# Shaping a minibinder against DNA polymerase III subunit delta

The binder covers a mostly helical surface on DNA polymerase III subunit delta from Rikenellaceae, where aromatic and aliphatic side chains lie among polar and charged ones.

Target sequence: MAKQNFRDVQQQARQIMTTLRGGVYAPLYLLMGEEGFYTDKISNYIATHALGEGERDFNQTVVYGKDSDGAAVVSLCRRYPMMSPRQVVIVREAQSLRNFELLGHYAQQPLASTVLVICYKGKSLDKRSAVYKQLSSCAGAVVLESPSPRDYEMEGWIRELFAAYGCAIEPKAIQMLADHLGTELQKIDNEVEKLFTRLPEGTKQVTAADIEQNIGISKDFNNFELTRALSERDMARALLIVEHFAADPKDNPIPVTLATLFNHFQRIVTLGIAKWENQRQGRPALAGLSETEIARLLKLPAPFFAREYVTASANYPNAKVFTILGWLREYDMKSKGMNAGSADGGELLRELILRIATL

Starting binder, 74 residues: GKLLLNYDGINLDALKGFAANVKDSVKDIDSEEEKDERIAILVKHYFKIMGYEDSKITNEDLKEAVKELKELIK

Co-folded model of the target and the binder:
């Protein structure tokens, strides 16, 4: 399998954008894959910069795959530009284009004055297919395959995003963004762009306080901090966090909190069962359970996170975790009968934390 | 019989949590045979963890507990 890690995709996209900003346009762009962020970024740049504003009505065509077919797109591509050095044909949602393979035939003898942009989203073309080989072998063609980023790739991606603004970002601030926005690249890009409109010129480092003040993500009161407090059995801190959630229910919806806690304790008991299995076999509890193996077993985003679960499994015997899981299901059912934002929801979480504390 | 519900000293909250754990553990298994095998393993571990005596639980008791649990998590 030709694996391309997401850092490589980020570098390729940067190089493509640098070339485009220099005014150099390839005859064909094949932009494909599960992640649409770079496909959209590149295609939108071409759509707004390849032709002057007065040229676009006559020389730029945007086609959606559901509304066209390959033969129609080829016909458009073979037209000569009118009073312009080039024409631009953009096929959005090309994964829905009927007779897509005809674009491969076009690519064998492309019209030099045409820039064809193929936005193939949701999946990649089979690299063994005739159409892929025809498109990718087109002289000067640009091919970008963007897979979905994994959670563990997000910290690096965010750090490089800030580096492009000339800024470092402290590790906690990175974690706040990744925890809150996940792998939503467009949302992160939008929030960071807005952040830099608010920060003083010459800012060299972005802190957790900057994220909190300008993006509204709490550095001390979030689901990550709640699960950490519970893992350490720091129940006073857990209570403070759920009181904060109760004061801001729109940003901290109770069903999401309960689902997060269920997943957390599900992971704790999973490790506890594995430890118990080792001991039943006369082995040390953590035999064969390196941080890497624990991350695989618990489906964690990185081996780093395994240490929290080792601590948590020591603090919560399996029998108690099964009781906590039962309470979490009971409270989830109760929460679904409540109005969003009600004070009753905050009391529900507080009650749950107190029950866990005394278990 | 209902072995899981009739055991002396049953912790009902823990049983509900275990059922939720099992439902989550088998959600991606398509084969009913593989699902039953996984559930049987989980039930055996649960009995031991919760202090059920191994010597009093037969293979037929285990099969009945698997059927009982499948009704609880459907």
């Amino acid at each position: 399998m030709a694996k391309q890690n997401f850092r490589d995709v980020q570098q390729q996209a940067r190089q493509i954008m640098t070339t485009l900003r220099g005014g150099v346009y390839a005859p064909l762009y094949l932009l494909m894959g599960e992640e649409g962020f770079y496909t959209d970024k590149i295609s939108n740049y071409i759509a707004t910069h390849a032709l002057g504003e007065g040229e676009r009505d006559f020389n730029q065509t945007v086609v959606y795959g559901k509304d066209s077919d390959g033969a129609a797109v080829v016909s458009l591509c073979r037209r000569y530009p009118m009073m312009s050095p080039r024409q631009v044909v953009i096929v959005r949602e090309a994964q829905s284009l009927r007779n897509f393979e005809l674009l491969g035939h076009y690519a064998q003898q492309p019209l030099a004055s045409t820039v064809l942009v193929i936005c193939y989203k949701g999946k990649s073309l089979d690299k063994r297919s005739a159409v892929y080989k025809q498109l990718s072998s087109c002289a000067g063609a640009v091919v970008l395959e963007s897979p979905s980023p994994r959670d563990y790739e997000m910290e690096g991606w965010i750090r490089e995003l800030f580096a492009a603004y000339g800024c470092a970002i402290e590790p906690k601030a990175i974690q706040m963004l990744a925890d809150h926005l996940g792998t939503e690249l467009q949302k992160i890009d939008n929030e960071v762009e807005k952040l830099f409109t608010r920060l003083p010129e010459g800012t060299k480092q972005v802190t957790a306080a900057d994220i909190e003040q300008n993006i509204g993500i709490s550095k001390d009161f979030n689901n990550f901090e709640l699960t950490r407090a519970l893992s350490e059995r720091d129940m006073a801190r857990a209570l403070l966090i759920v009181e904060h959630f109760a004061a801001d229910p729109k940003d901290n919806p109770i069903p999401v909190t309960l689902a997060t806690l269920f997943n957390h304790f599900q992971r704790i008991v999973t490790l506890g069962i594995a430890k118990w299995e080792n001991q039943r076999q006369g082995r040390p509890a953590l035999a064969g359970l390196s941080e890497t193996e624990i991350a695989r077993l618990l489906k964690l985003p990185a081996p780093f996170f395994a240490r929290e679960y080792v601590t948590a499994s020591a603090n919560y015997p399996n029998a108690k975790v099964f009781t906590i899981l039962g309470w979490l299901r009971e409270y989830d059912m109760k929460s679904k009968g409540m109005n969003a934002g009600s004070a009753d929801g905050g009391e529900l979480l507080r009650e749950l934390i107190l029950r866990i504390a005394t278990l | 019989g209902k072995l899981l519900l009739n055991y002396d000293g049953i912790n009902l909250d823990a049983l509900k949590g275990f059922a939720a754990n099992v439902k989550d553990s088998v959600k991606d298994i398509d084969s009913e045979e593989e699902k039953d095998e996984r559930i049987a393993i989980l039930v055996k571990h649960y009995f031991k963890i919760m202090g059920y005596e191994d010597s009093k639980i037969t293979n037929e008791d285990l099969k009945e507990a698997v059927k009982e649990l499948k009704e609880l998590i459907k």

All structures and outcomes here are predictions, with no affinity measurements behind them.

At the start, A14, F18 and N21 in the binder's first helix and Y46 in its second gather around target F322. Each round alters the running best, initially this design, and is judged against it. Changes always refer to binder residues.

## Round 1

What does S25E do in the first helix?

Prediction: The effect is neutral, and the change is not kept. Serine grazes target Q266, while glutamate grazes target T270, and binder N21 loses its packing against target F322. Position 25 seems too peripheral to matter much.

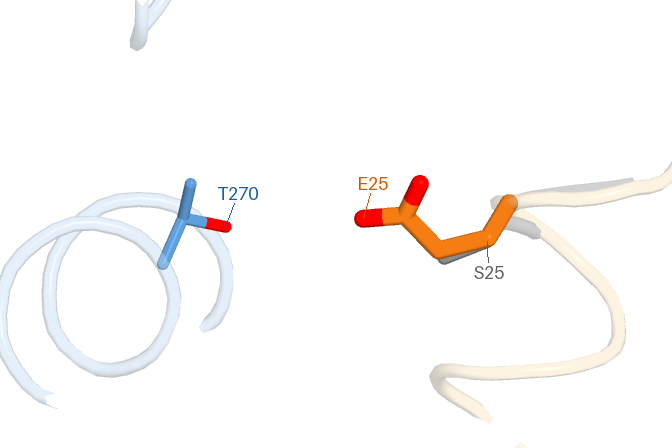
S25E beside target T270, with the old side chain gray, the new one orange and target residues blue. The close-ups each come from a single predicted structure, whose polar contacts are dashed; the description keeps to bonds found in a majority of the models.

## Round 2

How does K16I + S25T + Y46V + K48F fare?

Prediction: The effect is strongly negative, so the starting design stays. No reliable pose emerges. Previously, binder Y46 rested on target F322 and binder K48 on target W276, while positions 16 and 25 made only glancing contact. Shrinking the tyrosine may remove useful packing, but no change is isolated.

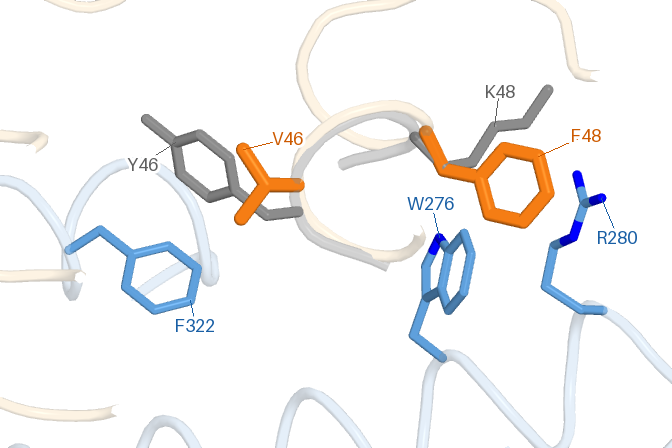
K48F and Y46V laid onto the earlier pose, with target W276, R280 and F322.

## Round 3

What happens with Y46L alone?

Prediction: This change has a large negative effect and is dropped. The binder can no longer be placed with confidence. Leucine is hydrophobic too, so the tyrosine's reach or flat ring probably matters against target F322.

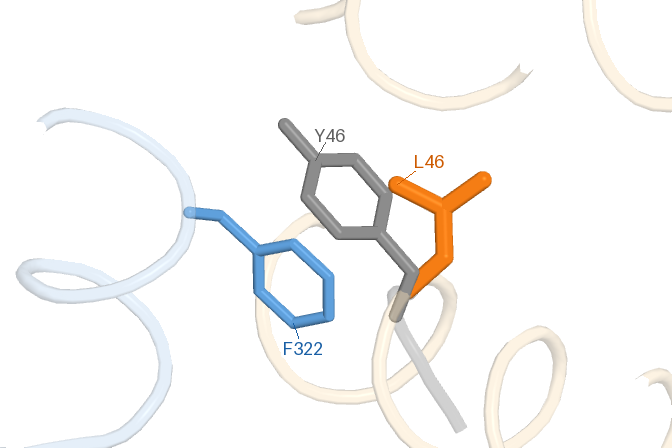
Y46L beside target F322.

## Round 4

What follows from A20G in the first helix?

Prediction: A strongly negative effect leaves the running best unchanged. Alanine's methyl group lay against target F262, and with glycine the pose is uncertain. Glycine removes that group and may also loosen the helix.

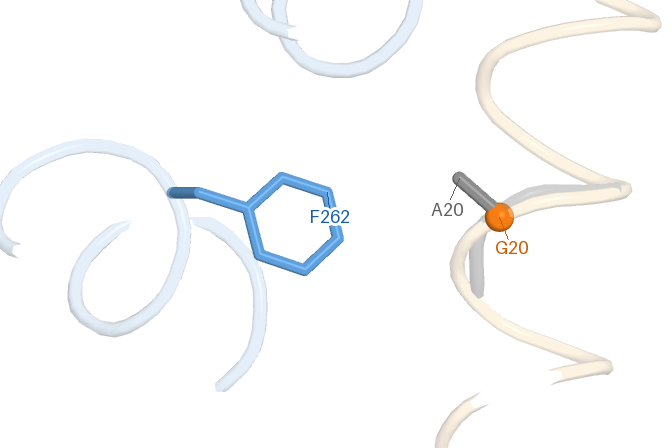
A20G laid onto the earlier pose, with target F262.

## Round 5

How does A14S + G17M + N21F + L72K compare?

Prediction: The set is rejected, its effect strongly negative. No dependable pose remains. Binder A14 and N21 had packed against target F322, while binder G17 skimmed target F322, L325 and G326. A polar serine or bulky methionine may fit this close approach poorly. Binder L72, in the third helix, had no steady target contact, though lysine there could disturb the fold.

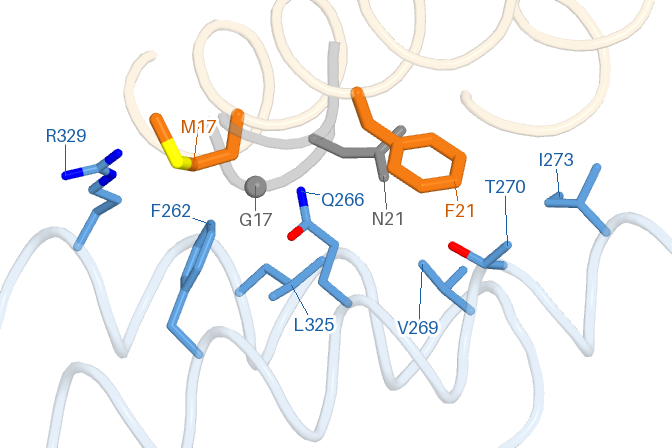
N21F and G17M among target residues including F262, Q266, I273 and L325.

## Round 6

What does N21F do by itself?

Prediction: The effect is positive, giving a new running best. Asparagine hydrogen-bonded to target Q266. Phenylalanine gives up that bond, keeps contact with target F322 and reaches target I273 as the pose shifts. Burying nonpolar surface plausibly outweighs the lost bond. The result also suggests that the trouble in round 5 involved the accompanying changes.

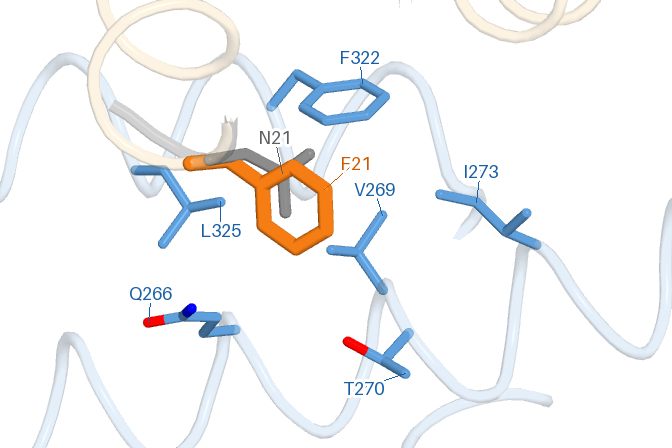
N21F with target Q266, V269, T270, I273, F322 and L325.

## Round 7

What comes of A20L?

Prediction: Its effect is positive, and it is carried forward. In the shifted pose, alanine had no steady contact, whereas leucine reaches target F262 and R329, probably filling space along the ring and the arginine's nonpolar stem. Elsewhere, binder F21 gains contact with target T270, binder L42 meets target I273, and binder R38 forms a salt bridge with target E277.

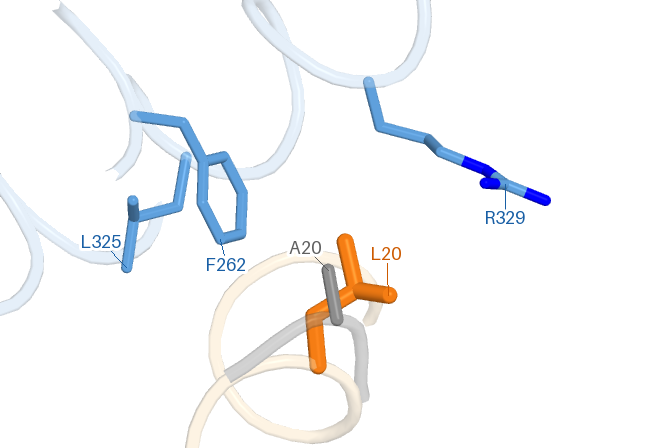
A20L with target F262, L325 and R329.

## Round 8

How does the design respond to A14M + F21K + D24N + K48D?

Prediction: The effect is strongly negative, and nothing is kept. The pose becomes unreliable. Binder F21 had nestled among target V269, T270, I273 and F322, where burying lysine's charge would likely be costly. Methionine at 14 may crowd target F322, and D24N alters a hydrogen-bond partner of target Q266. Binder K48 had no steady contact by this stage.

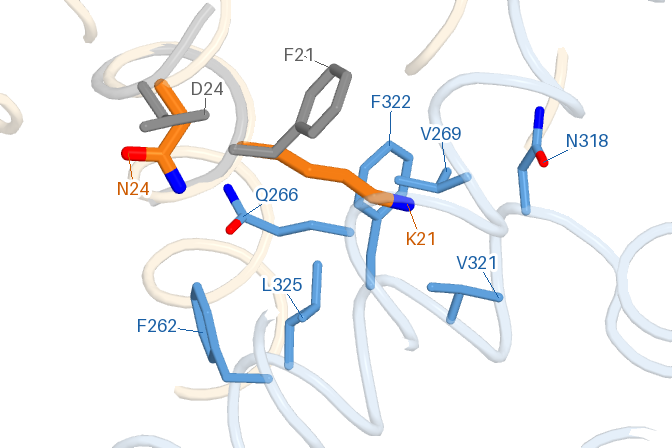
F21K and D24N laid onto the earlier pose, with target residues including Q266, V269 and F322.

## Round 9

What happens with I10A + D13S + F21T + K48I?

Prediction: Together they have a positive effect, and all four enter the running best. Binder D13 hydrogen-bonded to target W327 but sat near the like charge of target E330. Serine instead rests against target T323, possibly easing repulsion. Threonine at 21 retains only target F322 from the ring's packing partners, isoleucine at 48 brushes target W276, and loop position 10 still has no steady contact.

Binder K16 gains packing with target R329, while binder H45 gains packing with target F322 and loses a hydrogen bond to target W276. No single change can take the credit.

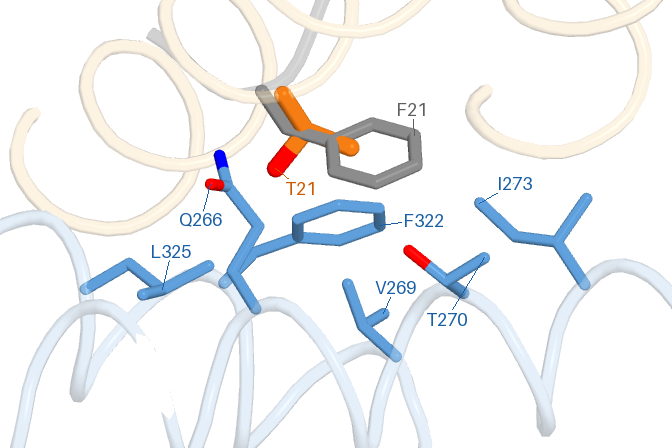
F21T with target Q266, V269, T270, I273, F322 and L325.

## Round 10

How does L4I + A14S + G17N + T21F fare?

Prediction: A large negative effect rules this set out. No trustworthy pose is found. Binder L4 had no steady target contact, and phenylalanine at 21 served well in an earlier background. Suspicion therefore falls on binder A14, which lay against target F322 and T323, and on binder G17. As in round 5, both are enlarged where the helix may have little room.

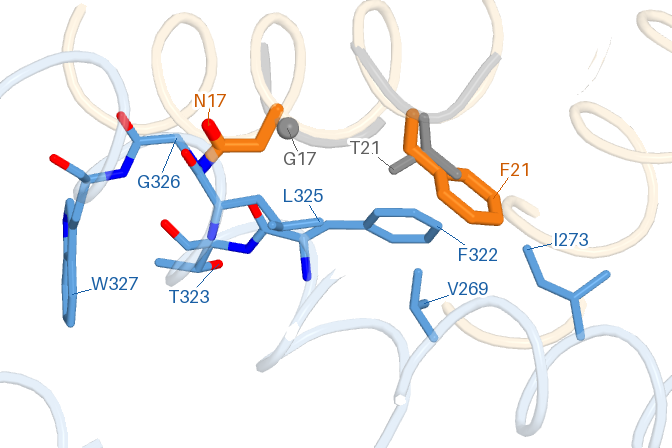
T21F and G17N laid onto the earlier pose, with target residues including I273, F322, L325 and G326.

## Round 11

What does N11I + R38H + Y46W + I48K do?

Prediction: The running best stands, as the effect is strongly negative. The binder's placement is uncertain. Isoleucine's side chain cannot hydrogen-bond to target T323, the partner of binder N11. Histidine, shorter and mostly neutral, is unlikely to preserve the salt bridge with target E277, and tryptophan may be too bulky beside target F322. Their separate costs are unknown.

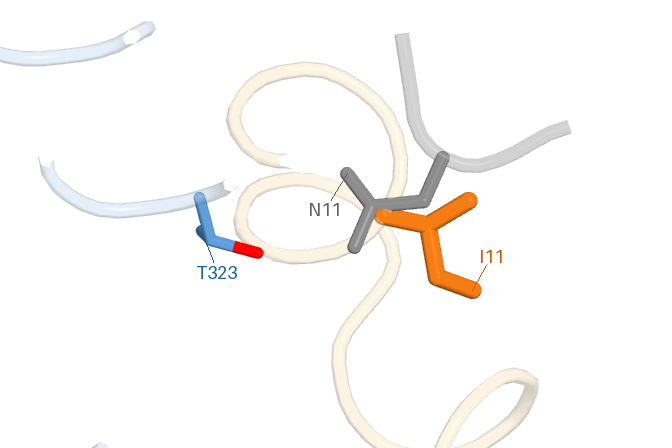
N11I laid onto the earlier pose, with target T323.

## Round 12

What follows from A10G + L20A + D24E + I48K?

Prediction: The effect is strongly negative, and the set is discarded. The binder adopts a different pose. Position 20 loses target F262 and R329 and merely grazes target A319, while position 24 leaves target Q266. Binder G10 and K48 make no steady contact. Losing the leucine plausibly contributes, given round 7.

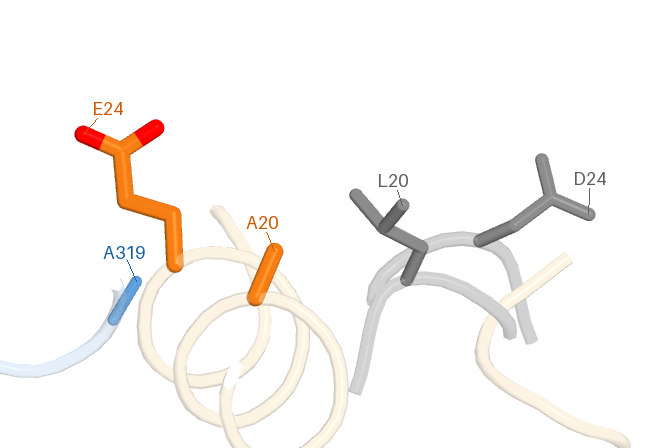
L20A and D24E with target A319, the old binder laid onto the new pose.

## Round 13

How does K16Q + L20M + L42K + H45E compare?

Prediction: These changes are dropped for a strongly negative effect. Methionine keeps the partners of binder L20, but glutamine at 16 only skims target G326 and R329, and lysine at 42 loses target I273. Binder H45 had touched target I273, W276 and F322 and hydrogen-bonded to target N318. Glutamate keeps only target W276 and lies near the like charge of target E277.

Binder I49 and M50 gain packing, but T21 and D24 lose theirs and the R38 salt bridge breaks. The new charges on the second helix are plausible causes.

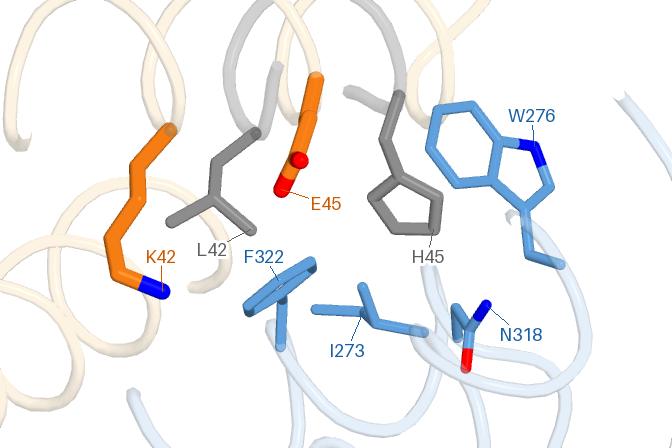
H45E and L42K with target I273, W276, N318 and F322.

## Round 14

What does D24E do alone?

Prediction: The effect is large and negative, so aspartate stays. Glutamate loses the contact with target Q266, although binder T21 gains a hydrogen bond to it. Since the charge is unchanged, side-chain length probably matters. This change could also account for much of round 12.

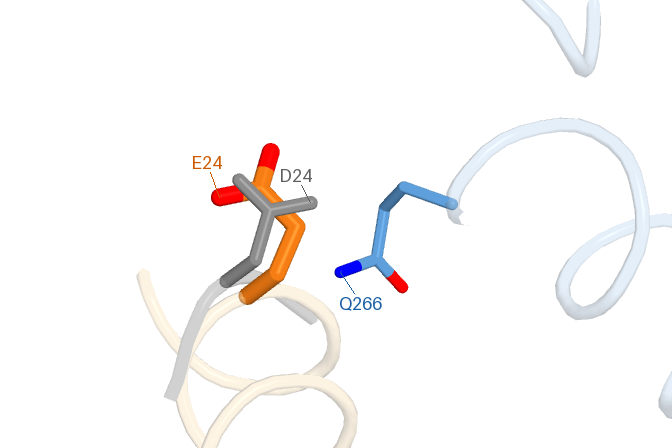
D24E beside target Q266.

## Round 15

What comes of Y7F + S13D + D30P + E37K?

Prediction: The effect is strongly negative, and the running best holds. Aspartate at 13 regains its hydrogen bond to target W327 but again approaches target E330. Binder N11 loses its bond to target T323, and binder H45 leaves target I273. Repulsion would fit round 9, although the other three changes, which make no steady target contact, could affect the fold.

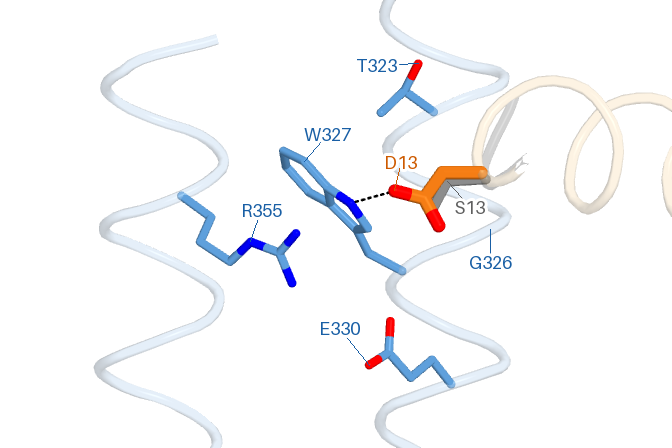
S13D with target T323, G326, W327, E330 and R355.

## The final design

The overall best comes from round 9. It carries I10A + D13S + A20L + N21T + K48I, whose predicted effect relative to the start is strongly positive, and its interface is modelled with confidence.

Final sequence: GKLLLNYDGANLSALKGFALTVKDSVKDIDSEEEKDERIAILVKHYFIIMGYEDSKITNEDLKEAVKELKELIK

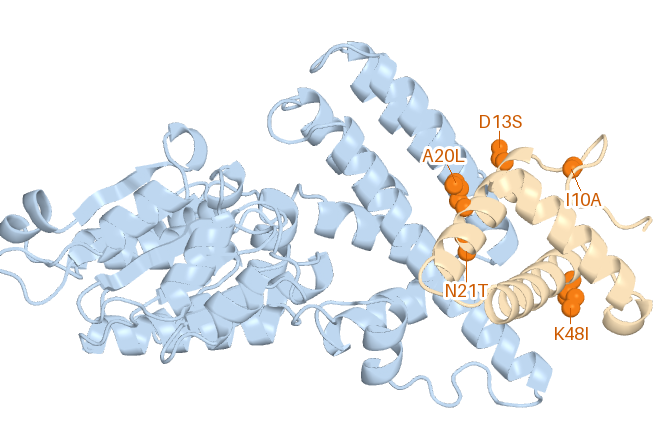
The final complex, with the target pale blue, the binder pale orange and side chains that differ from the start as orange spheres.

## What this target wants

The predictions favor a binder that surrounds target F322 with A14, F18, T21, H45, Y46 and I49. Single changes give the clearest preferences: leucine at 20 to reach target F262 and R329, tyrosine over leucine at 46, and aspartate over glutamate at 24, beside target Q266. At 21, phenylalanine improves on asparagine, and threonine works in the final combination.

More tentatively, the predictions favor small residues at binder positions 14 and 17 and a neutral one at 13, near target E330. They also favor keeping binder N11, R38 and L42 for target T323, E277 and I273, respectively. They disfavor glycine at 20 and, judging from combined changes, lysine at 21 or 42 and glutamate at 45.